# Mutating a minibinder against a carboxylesterase

The surface of the carboxylesterase that this binder covers is built mostly from loops, which mix nonpolar side chains with polar groups and exposed backbone. The binder is a 66-residue protein of three helices. All structures and binding effects described here are computed predictions, and none has been measured.

Target sequence: MSAPDELIIEPANGKVADACVFILHGLGADGHDFEPLVPALELPADASVRFILPHAPRLPVTINGGMVMPAWYDITEMSLDRQVDETQLKASAERLQGLIDEQIEHGIAPERIIVAGFSQGGAVAYHAALSFPKRLGGLLAMSTYLATADSLEYAEANRDLPIEVHHGNLDPVVPESLGRAAHDRLRDMGYPVEYRQYPMAHAVCPQQVADIGRWLSARLA

Starting binder: SYDEILREFQEAAAELKERLDAGENFTDDEARIVEGFVLLAKQAEETRIGLVESYIAAKNFYKRRQ

This is the structural model for those sequences.
Amino acid sequence: MSAPDELIIEPANGKVADACVFILHGLGADGHDFEPLVPALELPADASVRFILPHAPRLPVTINGGMVMPAWYDITEMSLDRQVDETQLKASAERLQGLIDEQIEHGIAPERIIVAGFSQGGAVAYHAALSFPKRLGGLLAMSTYLATADSLEYAEANRDLPIEVHHGNLDPVVPESLGRAAHDRLRDMGYPVEYRQYPMAHAVCPQQVADIGRWLSARLA
Amino acid sequence: SYDEILREFQEAAAELKERLDAGENFTDDEARIVEGFVLLAKQAEETRIGLVESYIAAKNFYKRRQ
């Protein structure tokens, strides 16, 4: 049993959780990166939602000169389509699926589990949720891309998964075109996917926080 | 620390902006990226979510310009 690899935030109301939200951070950060989002969502006082914020393992990252840092997968080229290590991405997605399975084993219905990710963590969230064999409550993809669109084994159980795609129109790190391409690909495959654009760079803005709070409340009502 | 990362990011963005304004030869795409980092530095005053990744991206951009 290695060191704990997740930040876990139990429901503020002190009750047993009946829903769970996973949020995966971006390159170089850790699970604390999205910790401030949780209270800012202003979920209803009677909401019993557990938030799980996993820490990425430390990996050498090629585009950063091989520097070892928290990363879900290696990025080998910064081309428009991004060259990524898909073996590492799948391994990170399988780890996330294992964490989801643990929540189900502890009594949380899969339909009350939300998977969210930002940037690199969003690419992992896409892979993990879309290939998961039980119907989840929703997927939130923030400032990210569908890295494994062609290799992903899309699970039938999640063909009607509600998907929110969020992106800043001034993002200098992940161009908005990559977020739009992910949305368009999923829409063309028949997924119920919504796209929201914000006047921001590579960030999470106040209007977006409000929209996430509303969406989570609707999904977990 | 997050405070050190924020300071270093703001300094890097400001330096890239000074070089752009001083007439250093940036392509249109590169200039747009620099303006995006400047916007991020301003937005980081309100929230730090995603700051570490943005800082890393800014440093990589800076290195490619060396």
């Amino acid at each position: 049993m290695s060191a704990p690899d997740e930040l876990i935030i139990e429901p503020a109301n002190g009750k047993v959780a009946d829903a769970c939200v996973f949020i995966l951070h971006g390159l170089g950060a850790d699970g604390h990166d999205f910790e401030p989002l949780v209270p800012a969502l202003e979920l209803p006082a009677d909401a019993s939602v557990r938030f799980i914020l996993p820490h990425a393992p430390r990996l050498p990252v090629t585009i950063n000169g091989g520097m070892v840092m928290p990363a879900w997968y290696d990025i080998t080229e910064m081309s428009l389509d991004r060259q990524v290590d898909e073996t590492q991405l799948k391994a990170s997605a399988e780890r996330l699926q294992g964490l989801i399975d643990e929540q189900i084993e502890h009594g949380i219905a899969p339909e009350r589990i939300i998977v969210a990710g930002f940037s690199q963590g969003g690419a992992v969230a896409y892979h993990a949720a879309l290939s998961f064999p039980k119907r989840l409550g929703g997927l939130l993809a923030m400032s990210t891309y569908l890295a494994t669109a062609d290799s992903l084994e899309y699970a039938e159980a999640n063909r009607d998964l509600p998907i929110e795609v969020h992106h800043g129109n001034l993002d200098p790190v992940v161009p908005e075109s990559l977020g739009r391409a992910a949305h368009d690909r999923l829409r063309d495959m028949g997924y119920p996917v919504e796209y929201r654009q914000y006047p921001m760079a590579h960030a999470v803005c106040p209007q977006q926080v409000a929209d996430i709070g509303r969406w989570l409340s609707a999904r977990l009502a | 620390s997050y405070d050190e990362i924020l300071r270093e990011f703001q300094e890097a963005a400001a330096e890239l902006k000074e070089r752009l304004d001083a007439g250093e030869n940036f392509t249109d795409d590169e200039a747009r990226i620099v303006e995006g980092f400047v916007l991020l530095a301003k937005q980081a005053e309100e929230t730090r979510i995603g700051l570490v990744e943005s800082y890393i991206a800014a440093k990589n951009f800076y290195k490619r310009r060396q």

The binder's second helix lies along target Leu170, Pro172 and Met200 through His202. The following loop reaches target Phe34 and Val204, and the third helix passes target Leu27, Asn64, Ser119 and Val173. Each round makes one mutation in the running best, initially the starting binder, and is judged against it.

## Round 1: glutamine 43 to asparagine

Changing glutamine 43 to asparagine leaves predicted binding about the same, and the mutation is not kept. In the second helix, Gln43 rests against target Met200 and hydrogen-bonds to the backbone of target Ala201. The shorter asparagine makes no lasting contact. Shifts elsewhere, including a new hydrogen bond from binder Arg32 to the backbone of target Asn169, may compensate.

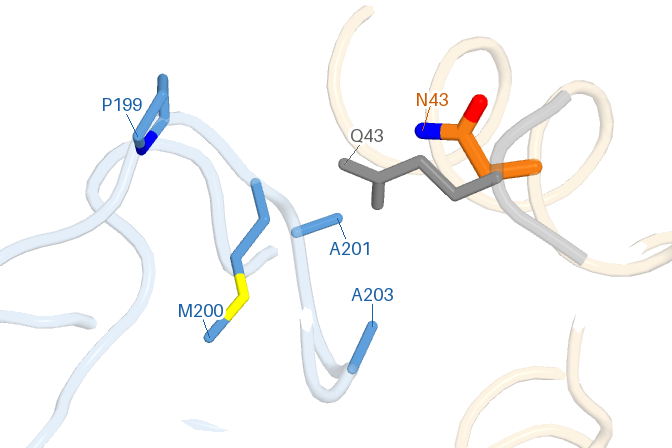
Glutamine 43 (gray) to asparagine (orange), with target Pro199, Met200, Ala201 and Ala203 in blue. These views use one predicted model apiece and draw its polar contacts as dashes; the discussion ignores those that don't recur across predictions.

## Round 2: glutamine 43 to phenylalanine

Mutating glutamine 43 to phenylalanine is predicted to impair binding, so glutamine stays. The ring replaces none of glutamine's contacts, and binder Leu39 loses target Ala201. Since asparagine gives up the glutamine's contacts without penalty, aromatic bulk is the likelier problem.

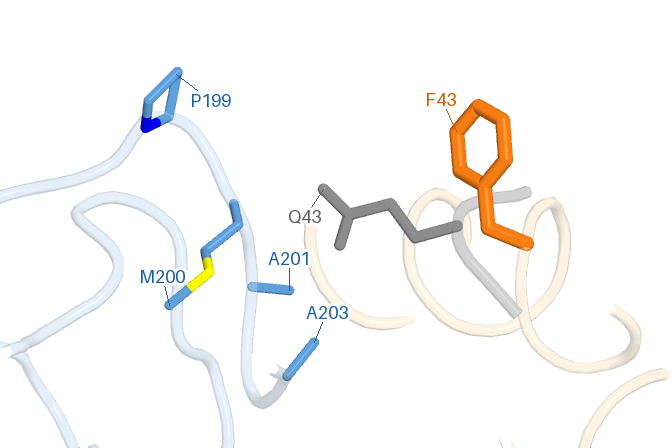
Glutamine 43 to phenylalanine, beside target Pro199, Met200, Ala201 and Ala203.

## Round 3: glutamate 53 to valine

Predicted binding is weaker on changing glutamate 53 to valine, and the mutation is discarded. From the third helix, Glu53 contacts target Gly26, Leu27 and Val173 and hydrogen-bonds to target Ser119 and His202. Valine preserves much of the packing, though not with Val173, but its side chain cannot form hydrogen bonds. That probably accounts for the decline.

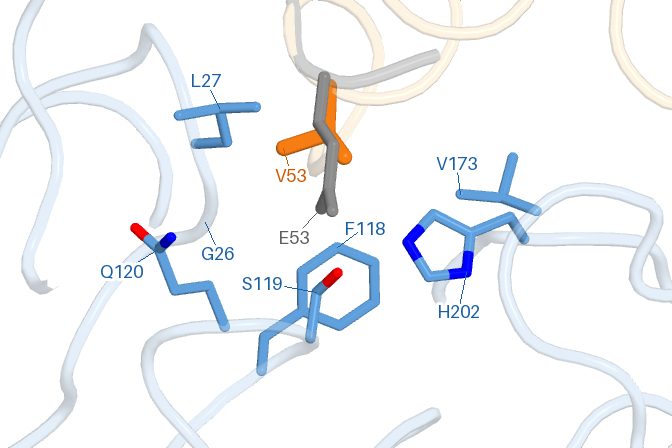
Glutamate 53 to valine, among target residues including Leu27, Ser119, Val173 and His202.

## Round 4: glutamate 53 to asparagine

Changing glutamate 53 to asparagine makes predicted binding far weaker, so glutamate remains. The binder can no longer be placed reliably on the target, leaving no new contacts to interpret. Both replacements are shorter than glutamate and uncharged, which suggests that engaging target Ser119 and His202 takes reach, charge or both.

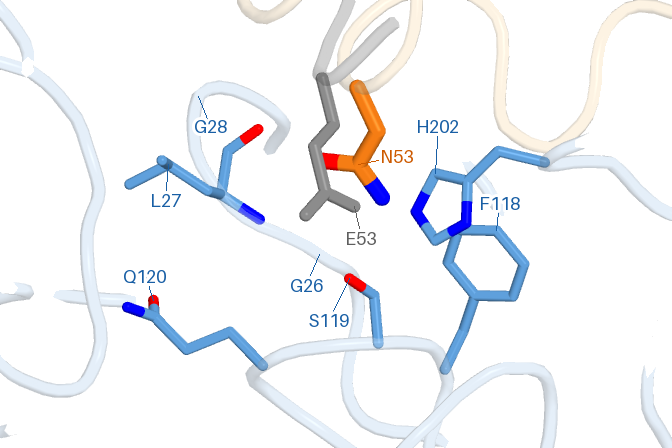
Glutamate 53 to asparagine, with target residues including Gly26, Leu27, Ser119 and His202.

## Round 5: threonine 47 to asparagine

The mutation of threonine 47 to asparagine is predicted to improve binding and enters the running best. Either loop residue only grazes target Val204. Elsewhere, binder Ile49 trades target Leu37 for Phe118, binder Ile56 gains target Ile63 and Asn64, and binder Gly50 loses a backbone hydrogen bond to target Asp33. Similar shifts accompany rounds 1 and 2 without benefit, so they do not readily explain the gain.

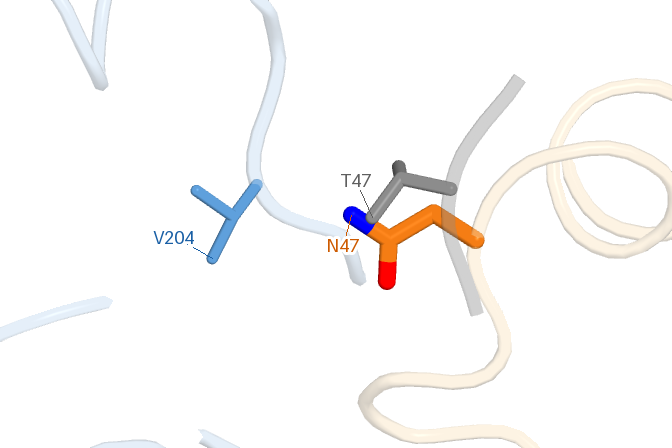
Threonine 47 to asparagine, near target Val204.

## Round 6: alanine 12 to isoleucine

Changing alanine 12 to isoleucine gives a design that is superior by the score, and it is carried forward. This first-helix position has no persistent target contact before or after. The larger nonpolar side chain might improve the binder's internal packing, but the interface offers no explanation.

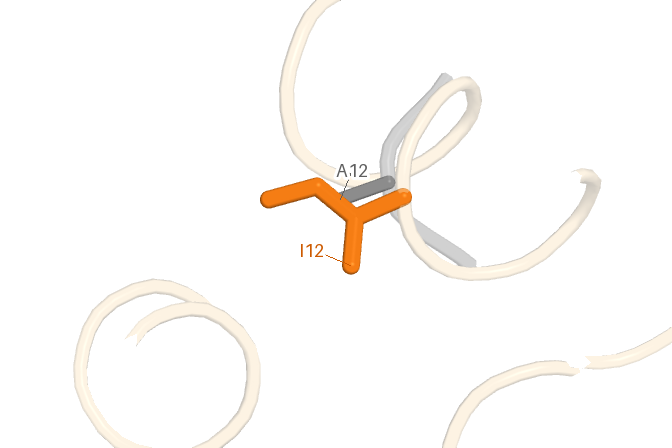
Alanine 12 to isoleucine, with no target residue near enough to show.

## Round 7: glycine 50 to leucine

Mutating glycine 50 to leucine is predicted to impair binding severely, and glycine is retained. The loop glycine only skims the target, whereas leucine presses against target Phe118 and Ala203. Although the binder gains contact with target Met78, its Ile49 loses Phe118 and its Leu39 loses target Met200 and Ala201. The added bulk appears to dislodge its neighbours.

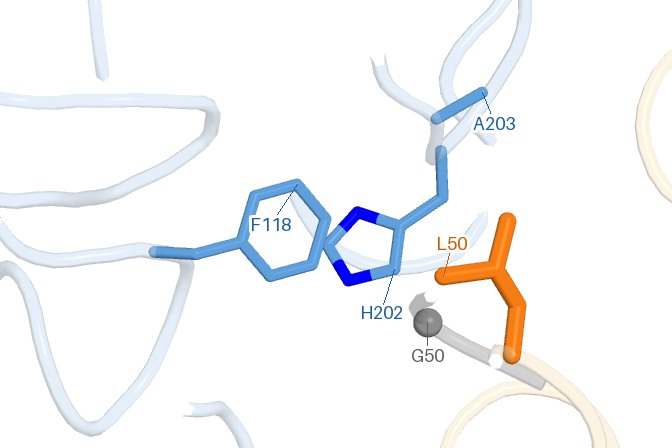
Glycine 50 to leucine, with target Phe118, His202 and Ala203.

## Round 8: glutamine 43 to proline

Predicted binding hardly moves on changing glutamine 43 to proline, so the running best stands. By now Gln43 only brushes target Met200, Ala201 and Ala203. Proline holds no contact, and binder Leu39 loses Ala201. Proline usually disrupts helices, but may be tolerated here because it lies toward the end of one.

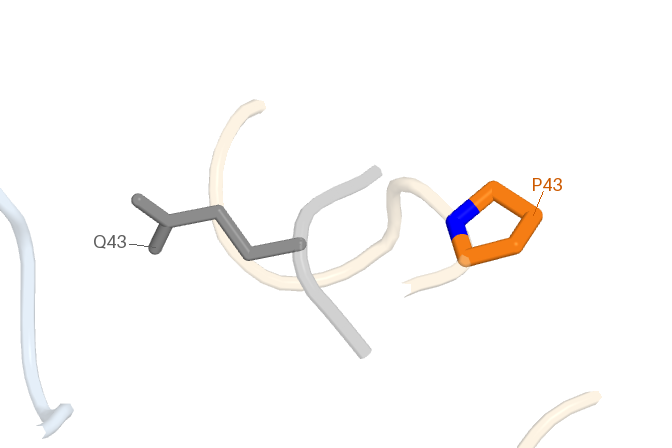
Glutamine 43 to proline, with the earlier binder overlaid on the new pose and no target residue near enough to show.

## Round 9: lysine 59 to glutamate

Changing lysine 59 to glutamate is neutral by the score and is not adopted. Lys59, in the third helix, hydrogen-bonds to target Asn64, which glutamate scarcely reaches. The bond seems to be worth little, as is common where water can supply an alternative partner.

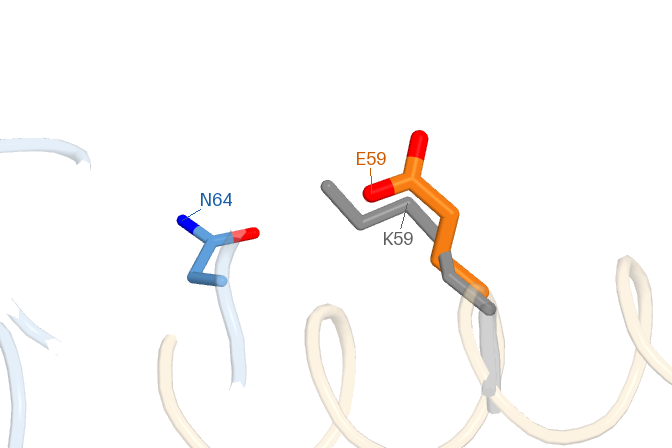
Lysine 59 to glutamate, next to target Asn64.

## Round 10: alanine 57 to serine

The mutation of alanine 57 to serine has no clear effect on predicted binding, and alanine stays. Both residues sit against target Val173 from the third helix. Serine is apparently small enough to fit the same space, but its hydroxyl gains no hydrogen bond to the target.

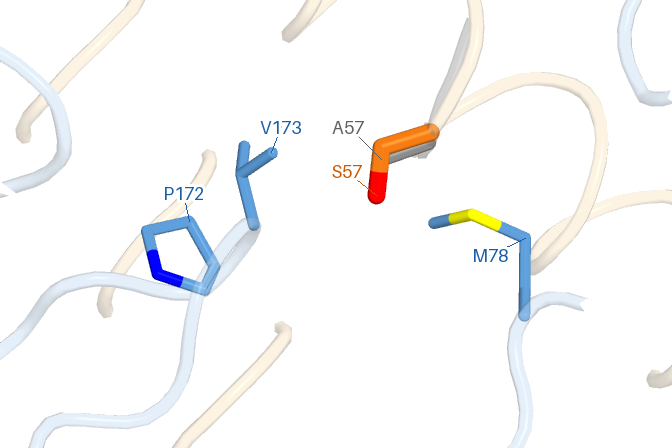
Alanine 57 to serine, with target Met78, Pro172 and Val173.

## Round 11: phenylalanine 37 to valine

Changing phenylalanine 37 to valine is inferior by the score, so the mutation is dropped. This second-helix position contacts target Pro172 in both designs. Aromatic rings stack favorably against proline, and the smaller valine probably covers it less well.

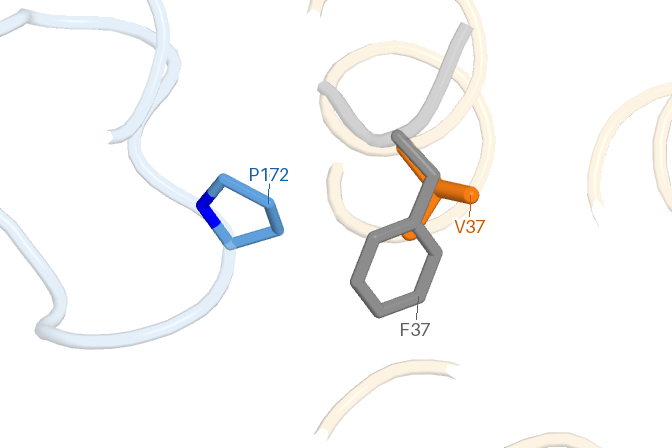
Phenylalanine 37 to valine, beside target Pro172.

## Round 12: isoleucine 33 to leucine

Weaker predicted binding follows the mutation of isoleucine 33 to leucine, which is not kept. One helical turn from binder Phe37, either side chain meets target Pro172, so the contacts do not explain the difference. As the two are isomers, the position of the branch may affect the fit.

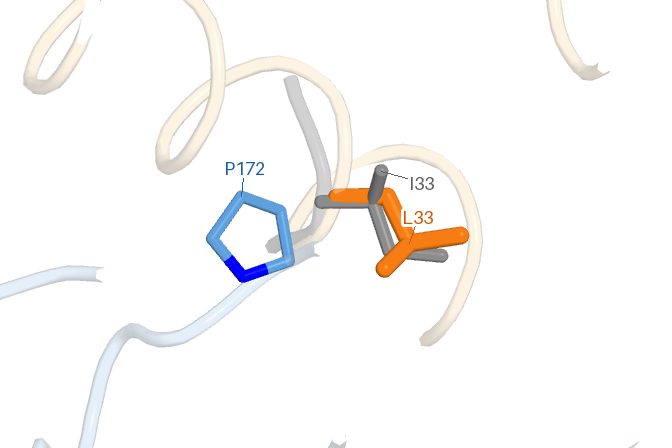
Isoleucine 33 to leucine, beside target Pro172.

## Round 13: glycine 36 to leucine

Mutating glycine 36 to leucine yields a design far inferior by the score, and glycine remains. In the second helix, Gly36 lightly touches target Leu170, Pro172 and Ala201. Leucine makes fuller contact with Leu170 and Pro172, but binder Leu39 loses target Met200 and Ala201, and binder Leu40 loses target His202. The side chain probably wedges the helix away from the surface.

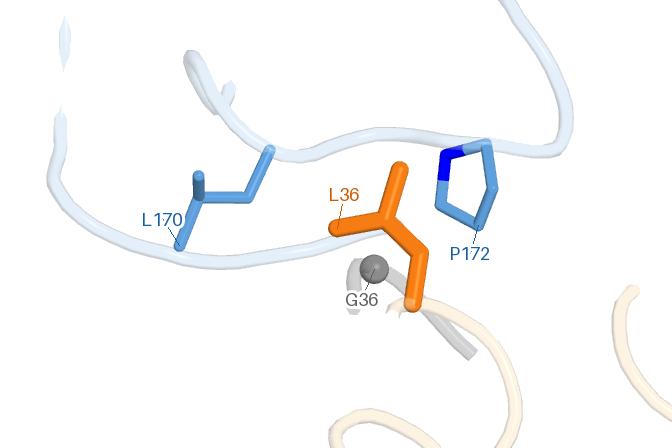
Glycine 36 to leucine, with target Leu170 and Pro172.

## Round 14: isoleucine 49 to valine

Changing isoleucine 49 to valine leaves predicted binding essentially level, and isoleucine is retained. From the loop, Ile49 contacts target Asp33, Phe34, Phe118 and Val204. Valine, one carbon smaller, keeps only the phenylalanines, suggesting that these rings provide most of the useful packing here.

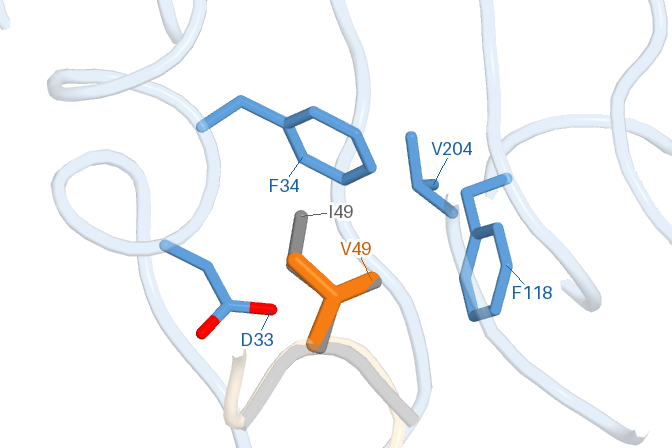
Isoleucine 49 to valine, among target Asp33, Phe34, Phe118 and Val204.

## Round 15: tyrosine 2 to phenylalanine

The mutation of tyrosine 2 to phenylalanine makes little difference to predicted binding and is set aside. In the starting binder, this first-helix tyrosine hydrogen-bonds to target Asp33, but in the running best it merely skirts target Gly28, Ala29 and Asp33. Phenylalanine lacks the hydroxyl and has no stable contact, apparently giving up little.

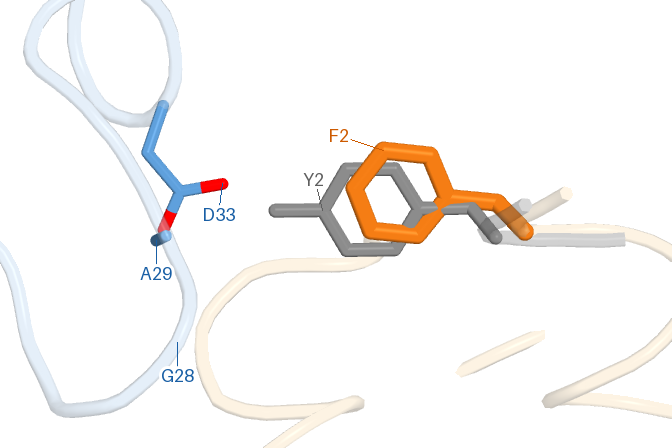
Tyrosine 2 to phenylalanine, near target Gly28, Ala29 and Asp33.

## Round 16: leucine 40 to glycine

Changing leucine 40 to glycine makes predicted binding far stronger, and the design becomes the running best. Leu40, in the second helix, lies against target Ala201 and His202, while glycine only grazes Ala201. Binder Gln43 now contacts target Ala203, and binder Asn47 hydrogen-bonds to the backbone of target Val204. In exchange, binder Ile33 loses target Pro172, and binder Glu53 and Ala57 lose target Val173.

Removing the side chain plausibly lets the binder settle closer to the target loop around His202. Glycine normally destabilizes a helix, but a better fit may outweigh that cost.

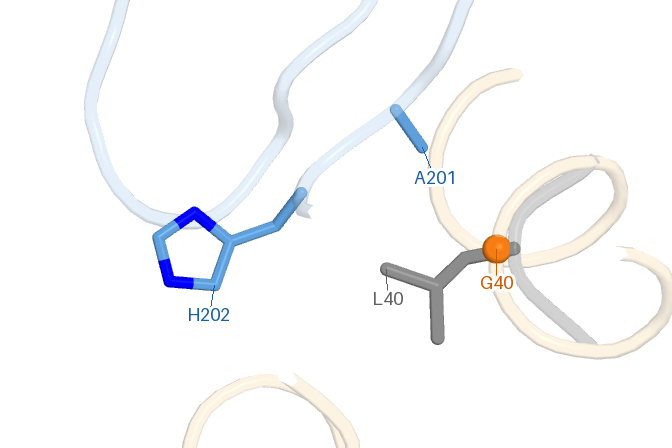
Leucine 40 to glycine, with target Ala201 and His202.

## Round 17: isoleucine 56 to glutamine

Mutating isoleucine 56 to glutamine produces a near tie by the score, so isoleucine stays. From the third helix, Ile56 contacts target Ile63, Asn64 and Met69. Glutamine keeps only Asn64, and binder Lys59 loses its hydrogen bond to that residue. This patch seems to accept a polar side chain about as readily as a nonpolar one.

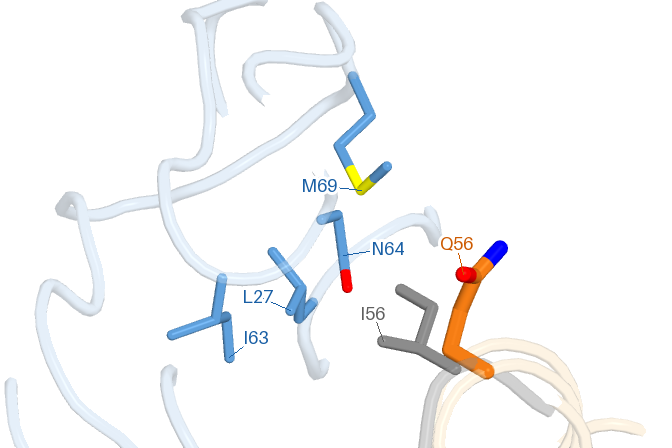
Isoleucine 56 to glutamine, with target Leu27, Ile63, Asn64 and Met69.

## Round 18: serine 54 to isoleucine

Predicted binding is much the same after changing serine 54 to isoleucine, and the mutation is not carried forward. Ser54, in the third helix, makes only glancing contact with target Val173 and His202. Isoleucine nestles against target Pro172 and Val173, but binder Leu39, Ile56 and Lys59 lose interactions with target Ala201, Ile63 and Asn64, respectively. The gains and losses may cancel.

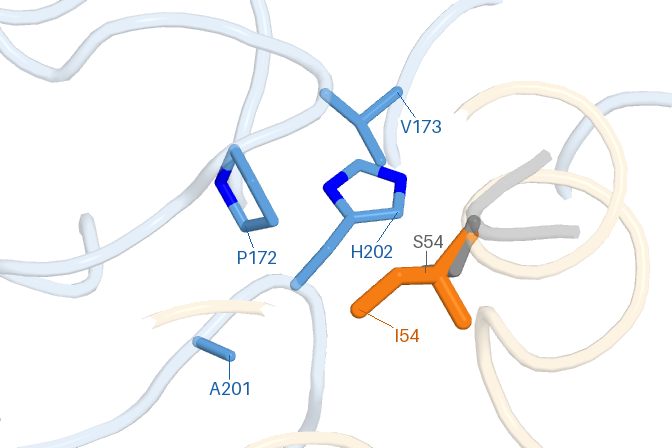
Serine 54 to isoleucine, with target Pro172, Val173, Ala201 and His202.

## The final design

The best design combines threonine 47 to asparagine, alanine 12 to isoleucine and leucine 40 to glycine. Its predicted binding is far stronger than that of the starting binder, and its interface is modelled with confidence.

Final binder: SYDEILREFQEIAAELKERLDAGENFTDDEARIVEGFVLGAKQAEENRIGLVESYIAAKNFYKRRQ

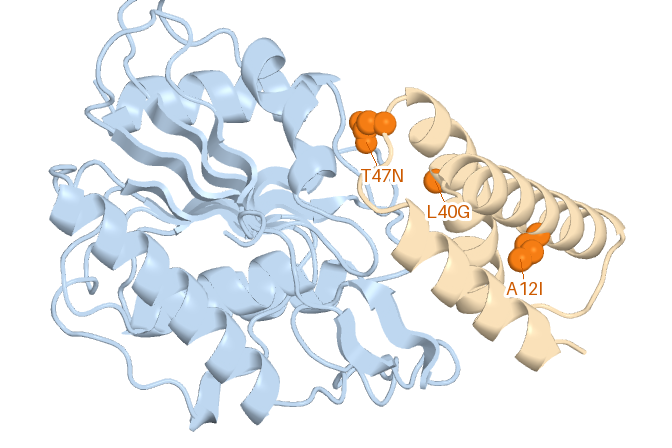
The final complex, with the target in pale blue, the binder in pale orange and the side chains that differ from the start as orange spheres.

## What this target wants from a binder

The predictions favor a polar anchor flanked by nonpolar packing. Binder Glu53 supplies the anchor, reaching target Ser119 and His202 with a long, acidic side chain. Binder position 37 does better with an aromatic ring against target Pro172, and position 49 accepts isoleucine or valine against target Phe34 and Phe118. Binder Leu39, never itself varied, covers target Leu170, Met200 and Ala201. The predictions also prefer isoleucine at binder positions 12 and 33 and asparagine at 47, for less certain reasons.

Room for close approach appears just as important. Glycine is strongly favored over leucine at binder positions 36, 40 and 50, even though leucine itself touches more of the target each time. Binder positions 2, 43, 54, 56, 57 and 59 allow some variation. The changes to avoid, by these predictions, are shortening and neutralizing Glu53, shrinking Phe37, placing phenylalanine at 43, and adding bulk at those three glycines.